Fitting a helical minibinder to a Flavobacteriales lipocalin-like protein

The chemical problem at this site was to cover exposed aromatic and aliphatic side chains while accommodating the hydroxyls, backbone groups and carboxylates among them. The target was a lipocalin-like domain-containing protein from a Flavobacteriales bacterium, and the binder was a 73-residue helical miniprotein. All structures and mutation effects here were computed, not measured.

Target sequence: MRYFTFIFLFTTLPFLLLSQNDSTAFDDCEIKKNGIYYAEFDKETNIYIRFHNGDTAVTTSSTNNIRKASKFVHEEFGEEMLMGKYFTNQNNCSLRIKAKNDFGHVKMDGFISNGKLALTVMNMNQNTSKNFVFKFHPVSYIN

Starting binder: MSEEEEFLIERLDIPLMSLLFFAPNAEKAEKIKELVAEYKEAAETKDLTLEEIVELAEKYKEKIREVIESEDQ

Computed backbone of the complex, before any changes:
Amino acid sequence: MRYFTFIFLFTTLPFLLLSQNDSTAFDDCEIKKNGIYYAEFDKETNIYIRFHNGDTAVTTSSTNNIRKASKFVHEEFGEEMLMGKYFTNQNNCSLRIKAKNDFGHVKMDGFISNGKLALTVMNMNQNTSKNFVFKFHPVSYIN
Amino acid sequence: MSEEEEFLIERLDIPLMSLLFFAPNAEKAEKIKELVAEYKEAAETKDLTLEEIVELAEKYKEKIREVIESEDQ
Repeated sequence: MRYFTFIFLFTTLPFLLLSQNDSTAFDDCEIKKNGIYYAEFDKETNIYIRFHNGDTAVTTSSTNNIRKASKFVHEEFGEEMLMGKYFTNQNNCSLRIKAKNDFGHVKMDGFISNGKLALTVMNMNQNTSKNFVFKFHPVSYIN
Repeated sequence: MSEEEEFLIERLDIPLMSLLFFAPNAEKAEKIKELVAEYKEAAETKDLTLEEIVELAEKYKEKIREVIESEDQ
């Protein structure tokens, strides 16, 4: 039950060298759907994003750890959180998410890079924004 | 407390915490987190039915809405 934080234990490969390779080296614009993306909102709270087949995304914040959050962050419970659509552009690895609930709308804009999401999360009700880097956690639970 | 109650309490935390996206400032964000903690404490310590837990979560959702919509300084 340990964290997967050491998934980032990369060899110190220069990203610039990898970015100069031909097409096979940069087919990493893929949104992963077999797990949950997470970023630290503050010391006690994470933001979670899950993508589903088609163009559906769900997102929420929670003090629950990744394992517990993965049980609830799902389109089945999308009405309990923020739910909406996402769009990717494979030409530049861009990602946009528009999600809402009955309080308001949130937009997220940014890029998919090396298995992570670098997103600006915008509160459209208050015109505020903050940048986050989301890591991916595979969901390996049966059921 | 039953496993069903524990699961329900944890599930109903989600809509309350989702409102953190709409906090206009850090002070209100902290107040929202305090209200969610109050909900969770009350739900875990009182002898509530499943229906009463749902009602409690809805009451705290309204408290959080009031924080978000209140005129701050």

The binder's first helix made most of the contacts, running from target Phe72 past Thr60 and Ser61 to Leu82 and Val106. Its second helix faced target Asp42 and Glu44, and its third met Asp102 and Phe103. Each round began from the parent sequence, meaning the best design so far, which was replaced only when a variant improved on it.

Round 1. The p.Ser18Ala variant was set against the parent sequence, and its predicted binding was indistinguishable. Either side chain at this first-helix position only grazed the target around Thr60, Met81 and Leu82, suggesting that the hydroxyl added little.

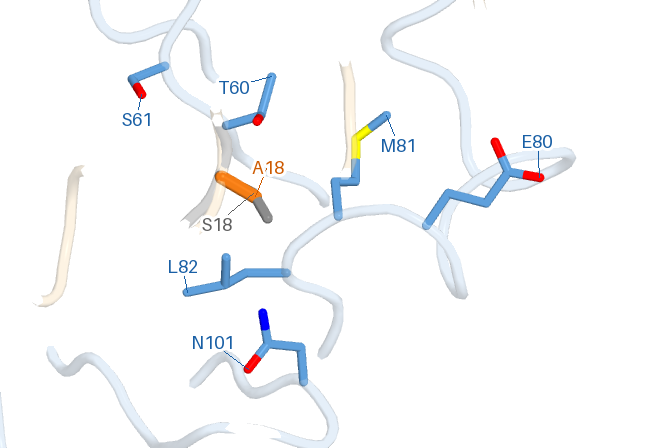
The p.Ser18Ala site, with the old side chain gray, the new one orange, and target residues including Thr60, Met81 and Leu82 blue. Throughout, dashed lines are the polar contacts of just the one model drawn; a bond that most other predictions lack is treated as absent in the text.

Round 2. The p.Met17Thr variant's modelled grip was tighter than before. Methionine had lain against target Ser61 and Ser62. Threonine gave up that packing, kept the hydrogen bond from its own backbone to Ser61, and added one from its hydroxyl to the Ser61 backbone. A smaller residue probably suited this polar strand, and Thr17 was carried forward.

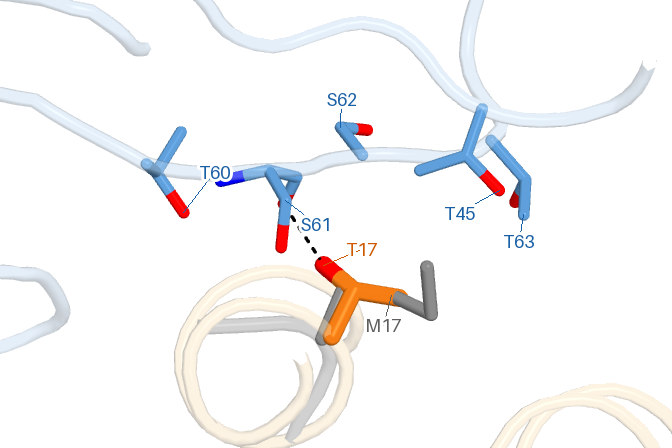
The p.Met17Thr site with target Thr60, Ser61 and Ser62.

Round 3. Modelled next was p.Arg11Gln, which appeared to impair binding. Both residues rested against target Phe72, Phe77 and Glu80, but arginine's salt bridge to Glu80 became a hydrogen bond from a neutral amide. The lost charge pairing was the likely cost.

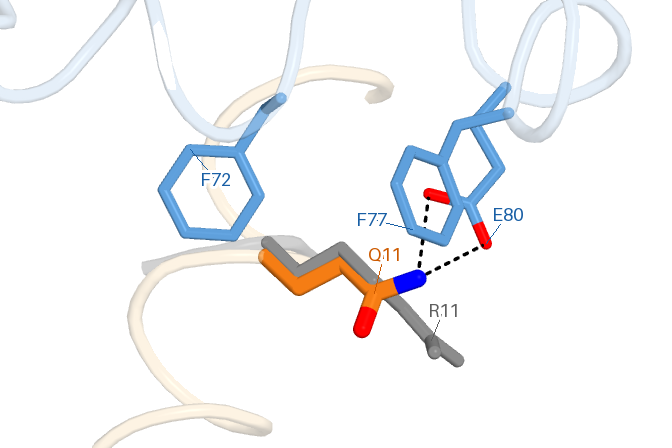
The p.Arg11Gln site with target Phe72, Phe77 and Glu80.

Round 4. Following p.Phe21Ile and p.Lys33Asn, predicted binding was far worse than with the parent sequence. Binder Phe21 had covered a broad patch including target Ile47, Leu82, Val106 and Met108. Beta-branched isoleucine reached only Val106 and lost the backbone hydrogen bond to Asn123. On the second helix, Asn33 replaced salt bridges to target Asp42 and Glu44 with a hydrogen bond to Asp42. Either mutation, or both, could have been responsible.

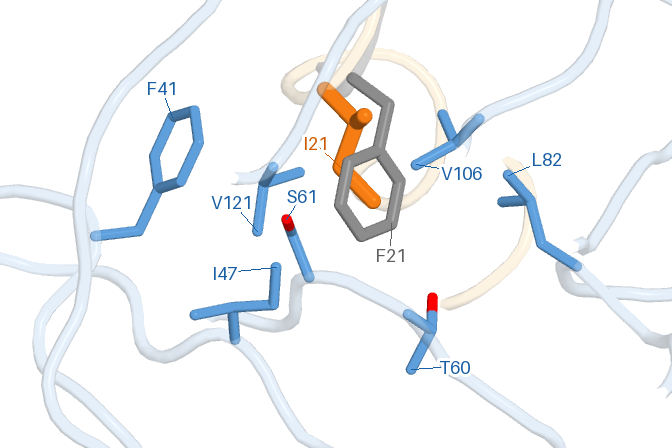
The p.Phe21Ile site with target Ile47, Leu82 and Val106.

Round 5. Against the parent sequence, p.Leu12Arg gave inferior predicted binding. Leucine had scarcely reached target Glu80, whereas arginine formed a salt bridge with it. That apparent gain left the decline unexplained, although binder Arg11 already paired with this carboxylate.

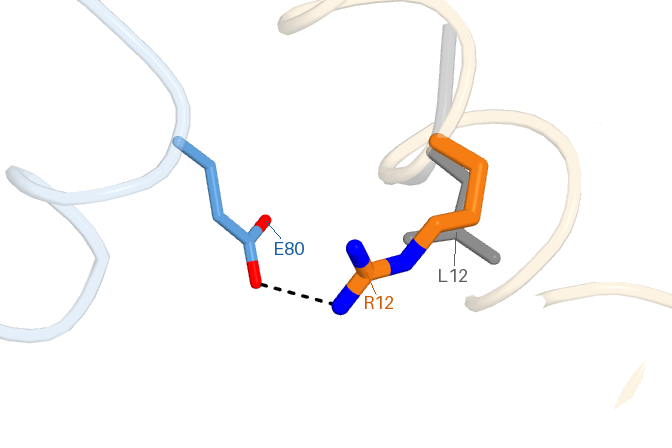
The p.Leu12Arg site with target Glu80.

Round 6. With p.Phe21Lys and p.Pro24Ser, the computed grip was far looser. Binder Phe21 had occupied the patch around target Ile47 and Leu82, while Pro24, in a loop, had brushed Gln126. The variant could not be placed reliably, so its contacts were unknown. Burying lysine's charge or relaxing the loop might have hurt, but neither was tested alone.

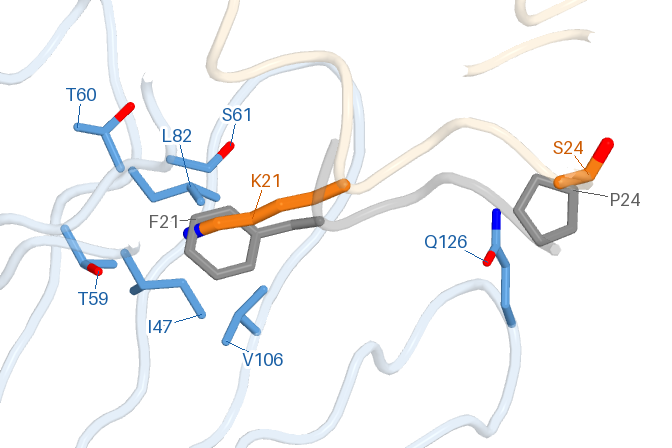
The p.Phe21Lys and p.Pro24Ser sites with target Ile47, Leu82 and Gln126.

Round 7. This round modelled p.Pro15Ala, which appeared to enhance binding. Alanine touched target Glu80 as proline had, while binder Phe7 gained contact with target Phe77, and binder Ser18 settled against Thr60 and Met81. Proline lacks the amide hydrogen needed for regular helical bonding, so replacing it plausibly seated the first helix better. Ala15 was kept.

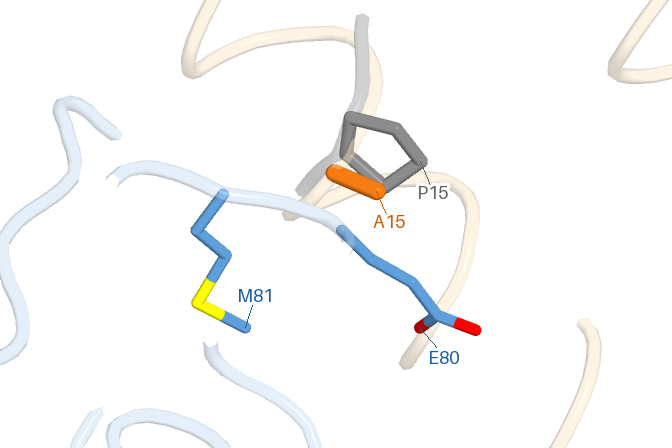
The p.Pro15Ala site with target Glu80 and Met81.

Round 8. After p.Glu10Trp, the target was predicted to be bound less well than by the parent sequence. Glutamate had leaned on target Phe72, and tryptophan reached Asn64 and Lys68 too. Wider coverage did not pay, perhaps because an acid better suited the neighbourhood of positively charged Lys68.

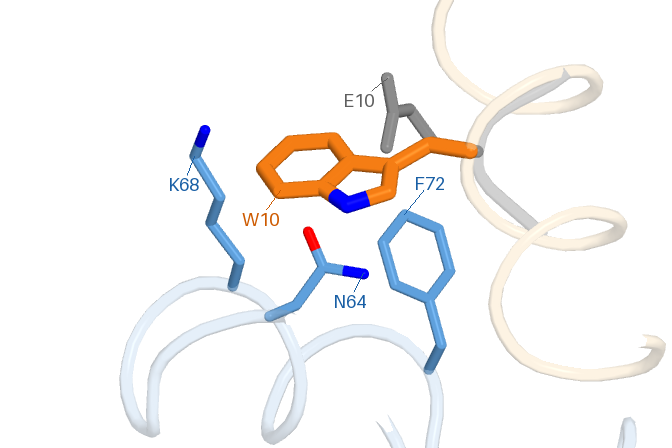
The p.Glu10Trp site with target Asn64, Lys68 and Phe72.

Round 9. Compared with the parent sequence, p.Phe21Arg was about equal in predicted binding. Arginine lost most of the ring's packing but still touched target Leu82, kept the backbone bond to Asn123, and hydrogen-bonded to Thr59, Ser61 and the Thr60 backbone. These polar contacts may have repaid the loss. Phe21 stayed.

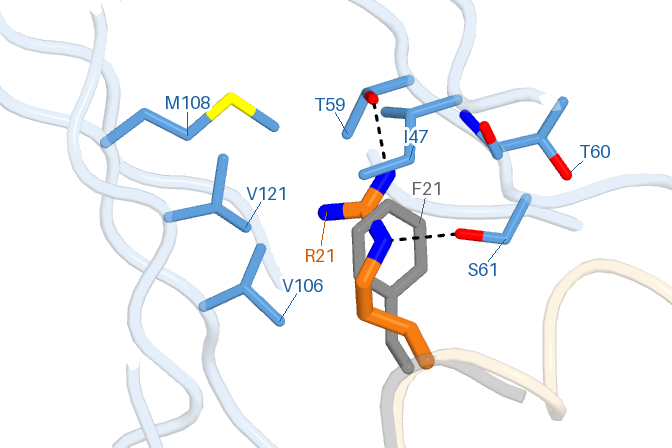
The p.Phe21Arg site with target Thr59, Thr60 and Ser61.

Round 10. Tried again in the newer parent sequence, p.Ser18Ala left the modelled grip no tighter or looser. Serine now sat against target Thr60 and Met81, and alanine did likewise, so the hydroxyl again seemed dispensable.

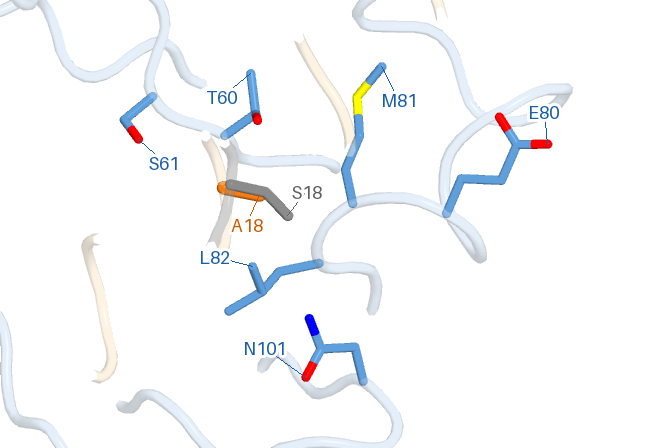
The p.Ser18Ala site with target Thr60, Ser61 and Met81.

Round 11. In the model, p.Leu19Met appeared to leave binding unaffected. Both side chains lay against target Phe103, whose ring seemed to accept a branched or a flexible hydrophobic partner.

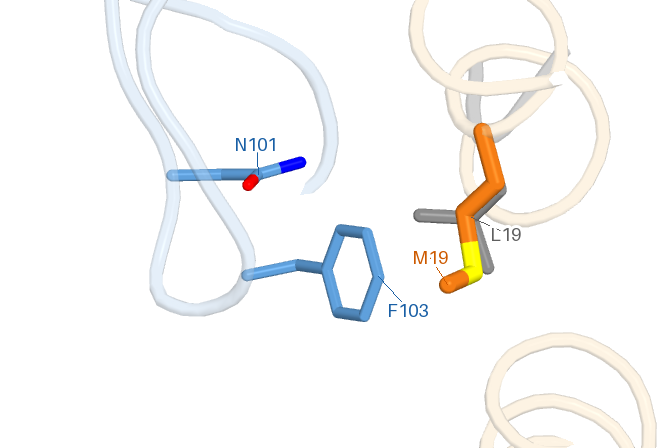
The p.Leu19Met site with target Asn101 and Phe103.

Round 12. Following p.Arg11Thr, expected binding was far worse than with the parent sequence. Threonine still touched target Phe77 but lost both Phe72 and the Glu80 salt bridge. Glutamine had preserved the aromatic contacts and suffered less, suggesting that arginine's reach and charge both mattered.

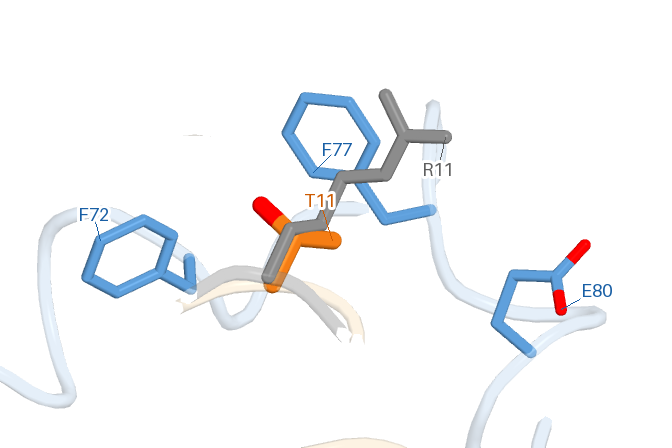
The p.Arg11Thr site with target Phe72, Phe77 and Glu80.

Round 13. Set beside the parent sequence, p.Arg65Tyr was indistinguishable in predicted binding. Tyrosine took over arginine's contact with target Phe103 from the third helix. Binder Lys61 lost its salt bridge to target Asp102 without evident penalty.

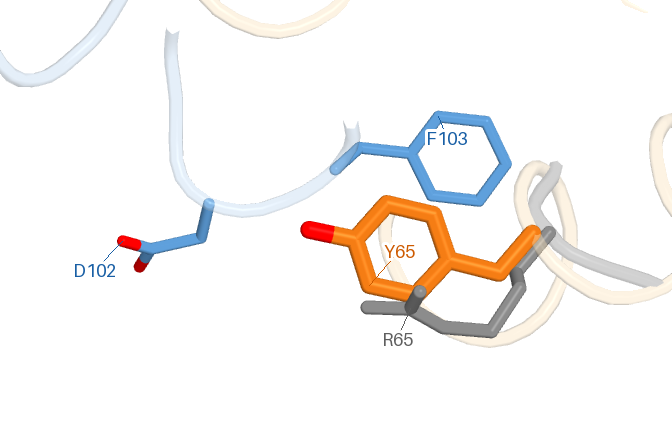
The p.Arg65Tyr site with target Asp102 and Phe103.

Round 14. With p.Thr17Gly and p.Phe21Leu, the predicted grip was tighter than before. Glycine gave up threonine's side-chain hydrogen bond but kept the backbone bond to target Ser61. Leucine retained target Ile47, Ser61, Leu82 and the backbone bond to Asn123, gaining Phe41 while releasing contacts including Val106 and Met108. Binder Ile14 traded packing on target Thr60 for Asn64 and Ala69, and the backbone of binder Ser18 bonded to Thr60. The smaller pair may have let the helix settle closer, though neither mutation could be credited alone. Both were carried forward.

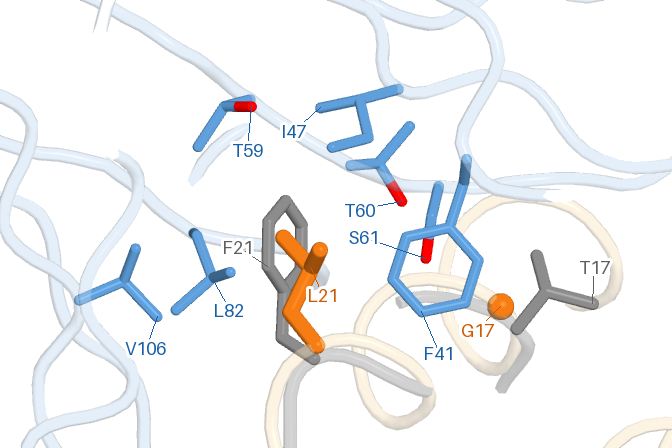
The p.Thr17Gly and p.Phe21Leu sites with target Phe41, Ile47, Ser61 and Leu82.

Round 15. Modelling p.Arg65Glu suggested no real change in binding. Glutamate lay against target Phe103 as arginine had, despite bringing a negative charge near Asp102. Charge apparently mattered little here.

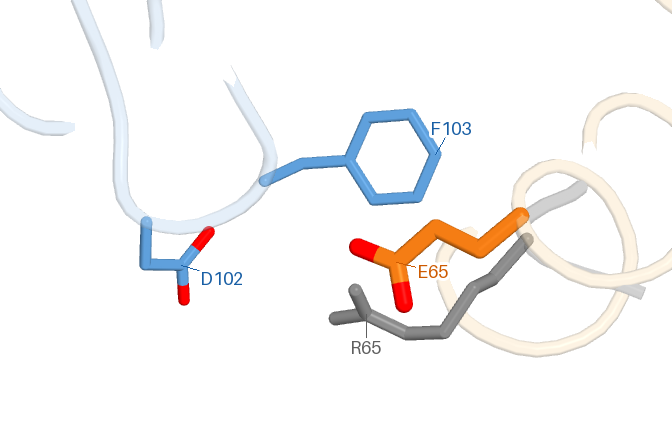
The p.Arg65Glu site with target Asp102 and Phe103.

Round 16. After p.Asp13Glu, the target was predicted to be bound about as well as by the parent sequence. Both acids hydrogen-bonded to target Asn64 from the first helix, so the extra methylene seemed easily accommodated.

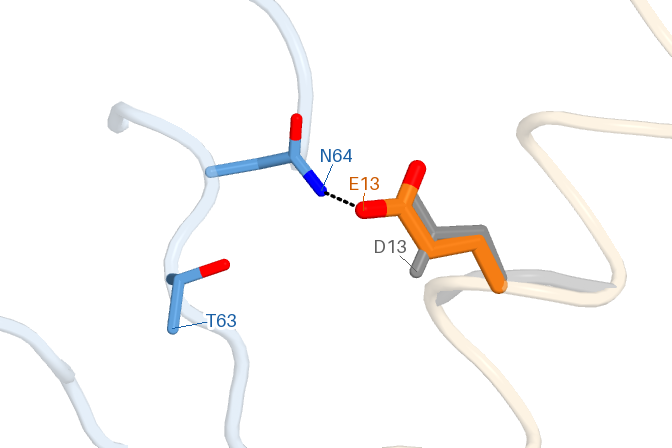
The p.Asp13Glu site with target Thr63 and Asn64.

Round 17. Weighed against the parent sequence, p.Ala15Arg was inferior in computed binding. Like alanine, arginine touched target Glu80, but it formed no salt bridge. The backbones of binder Ile14 and Ser18 lost their hydrogen bonds to target Thr60, with Ser18 switching to Ser61, suggesting that the added bulk displaced the helix.

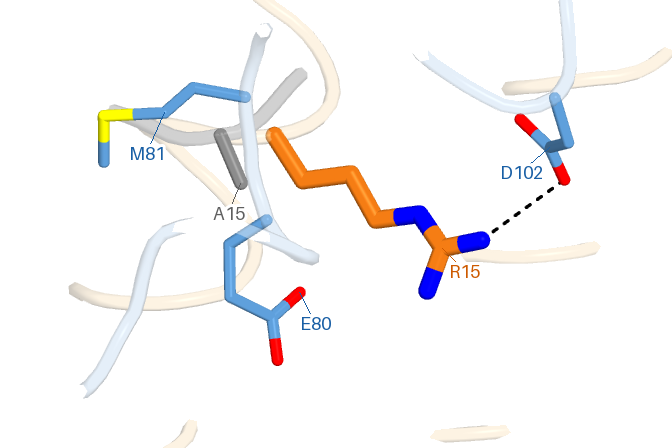
The p.Ala15Arg site with target Glu80, Met81 and Asp102.

Round 18. The p.Arg65Met variant's modelled grip was much as before. Methionine preserved the contact with target Phe103, while binder Ile68 left that ring and binder Lys61 lost its bridge to Asp102. This edge of the interface again looked tolerant.

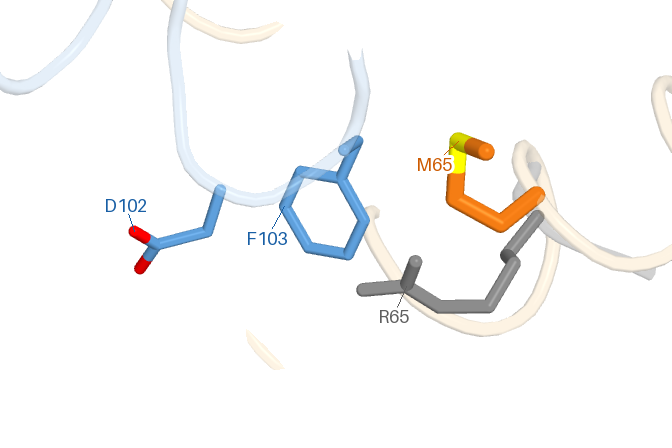
The p.Arg65Met site with target Asp102 and Phe103.

The best design overall came from round 14 and differed from the start by p.Pro15Ala, p.Met17Gly and p.Phe21Leu. Its predicted binding was far better than the starting binder's, and its interface was modelled with confidence.

Final binder: MSEEEEFLIERLDIALGSLLLFAPNAEKAEKIKELVAEYKEAAETKDLTLEEIVELAEKYKEKIREVIESEDQ

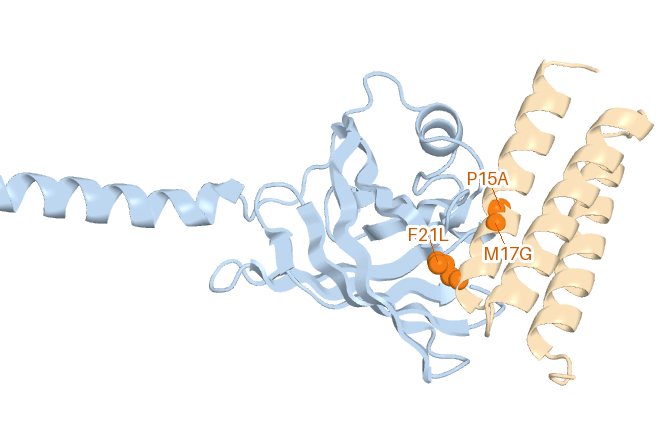
The whole final complex, with the target pale blue, the binder pale orange, and side chains that differ from the start as orange spheres.

Taken together, the predictions favored a binder whose first helix carried the interface. Binder Phe7 and Ile14 covered the region around target Phe72, and binder Phe22 spanned Leu82, Phe103 and Val106, though none of these was varied. Arginine was preferred at binder position 11, where it could lie across aromatic rings and pair with target Glu80. Small residues suited the middle of the helix: alanine at 15, threonine or glycine at 17, and serine or alanine at 18. Position 21 did best as leucine alongside Gly17, while phenylalanine and a hydrogen-bonding arginine were comparable alongside Thr17. Position 13 accepted either acid, 19 accepted leucine or methionine, and 65 took every replacement tried.

The predictions argued against shorter, neutral residues at binder position 11, proline or arginine at 15, tryptophan at 10 and arginine at 12. Isoleucine and lysine at 21 were also suspect, although each was seen only with another mutation. Overall, they favored a well-seated helix with small side chains facing the target's polar strand over added bulk or extra positive charge near target Glu80.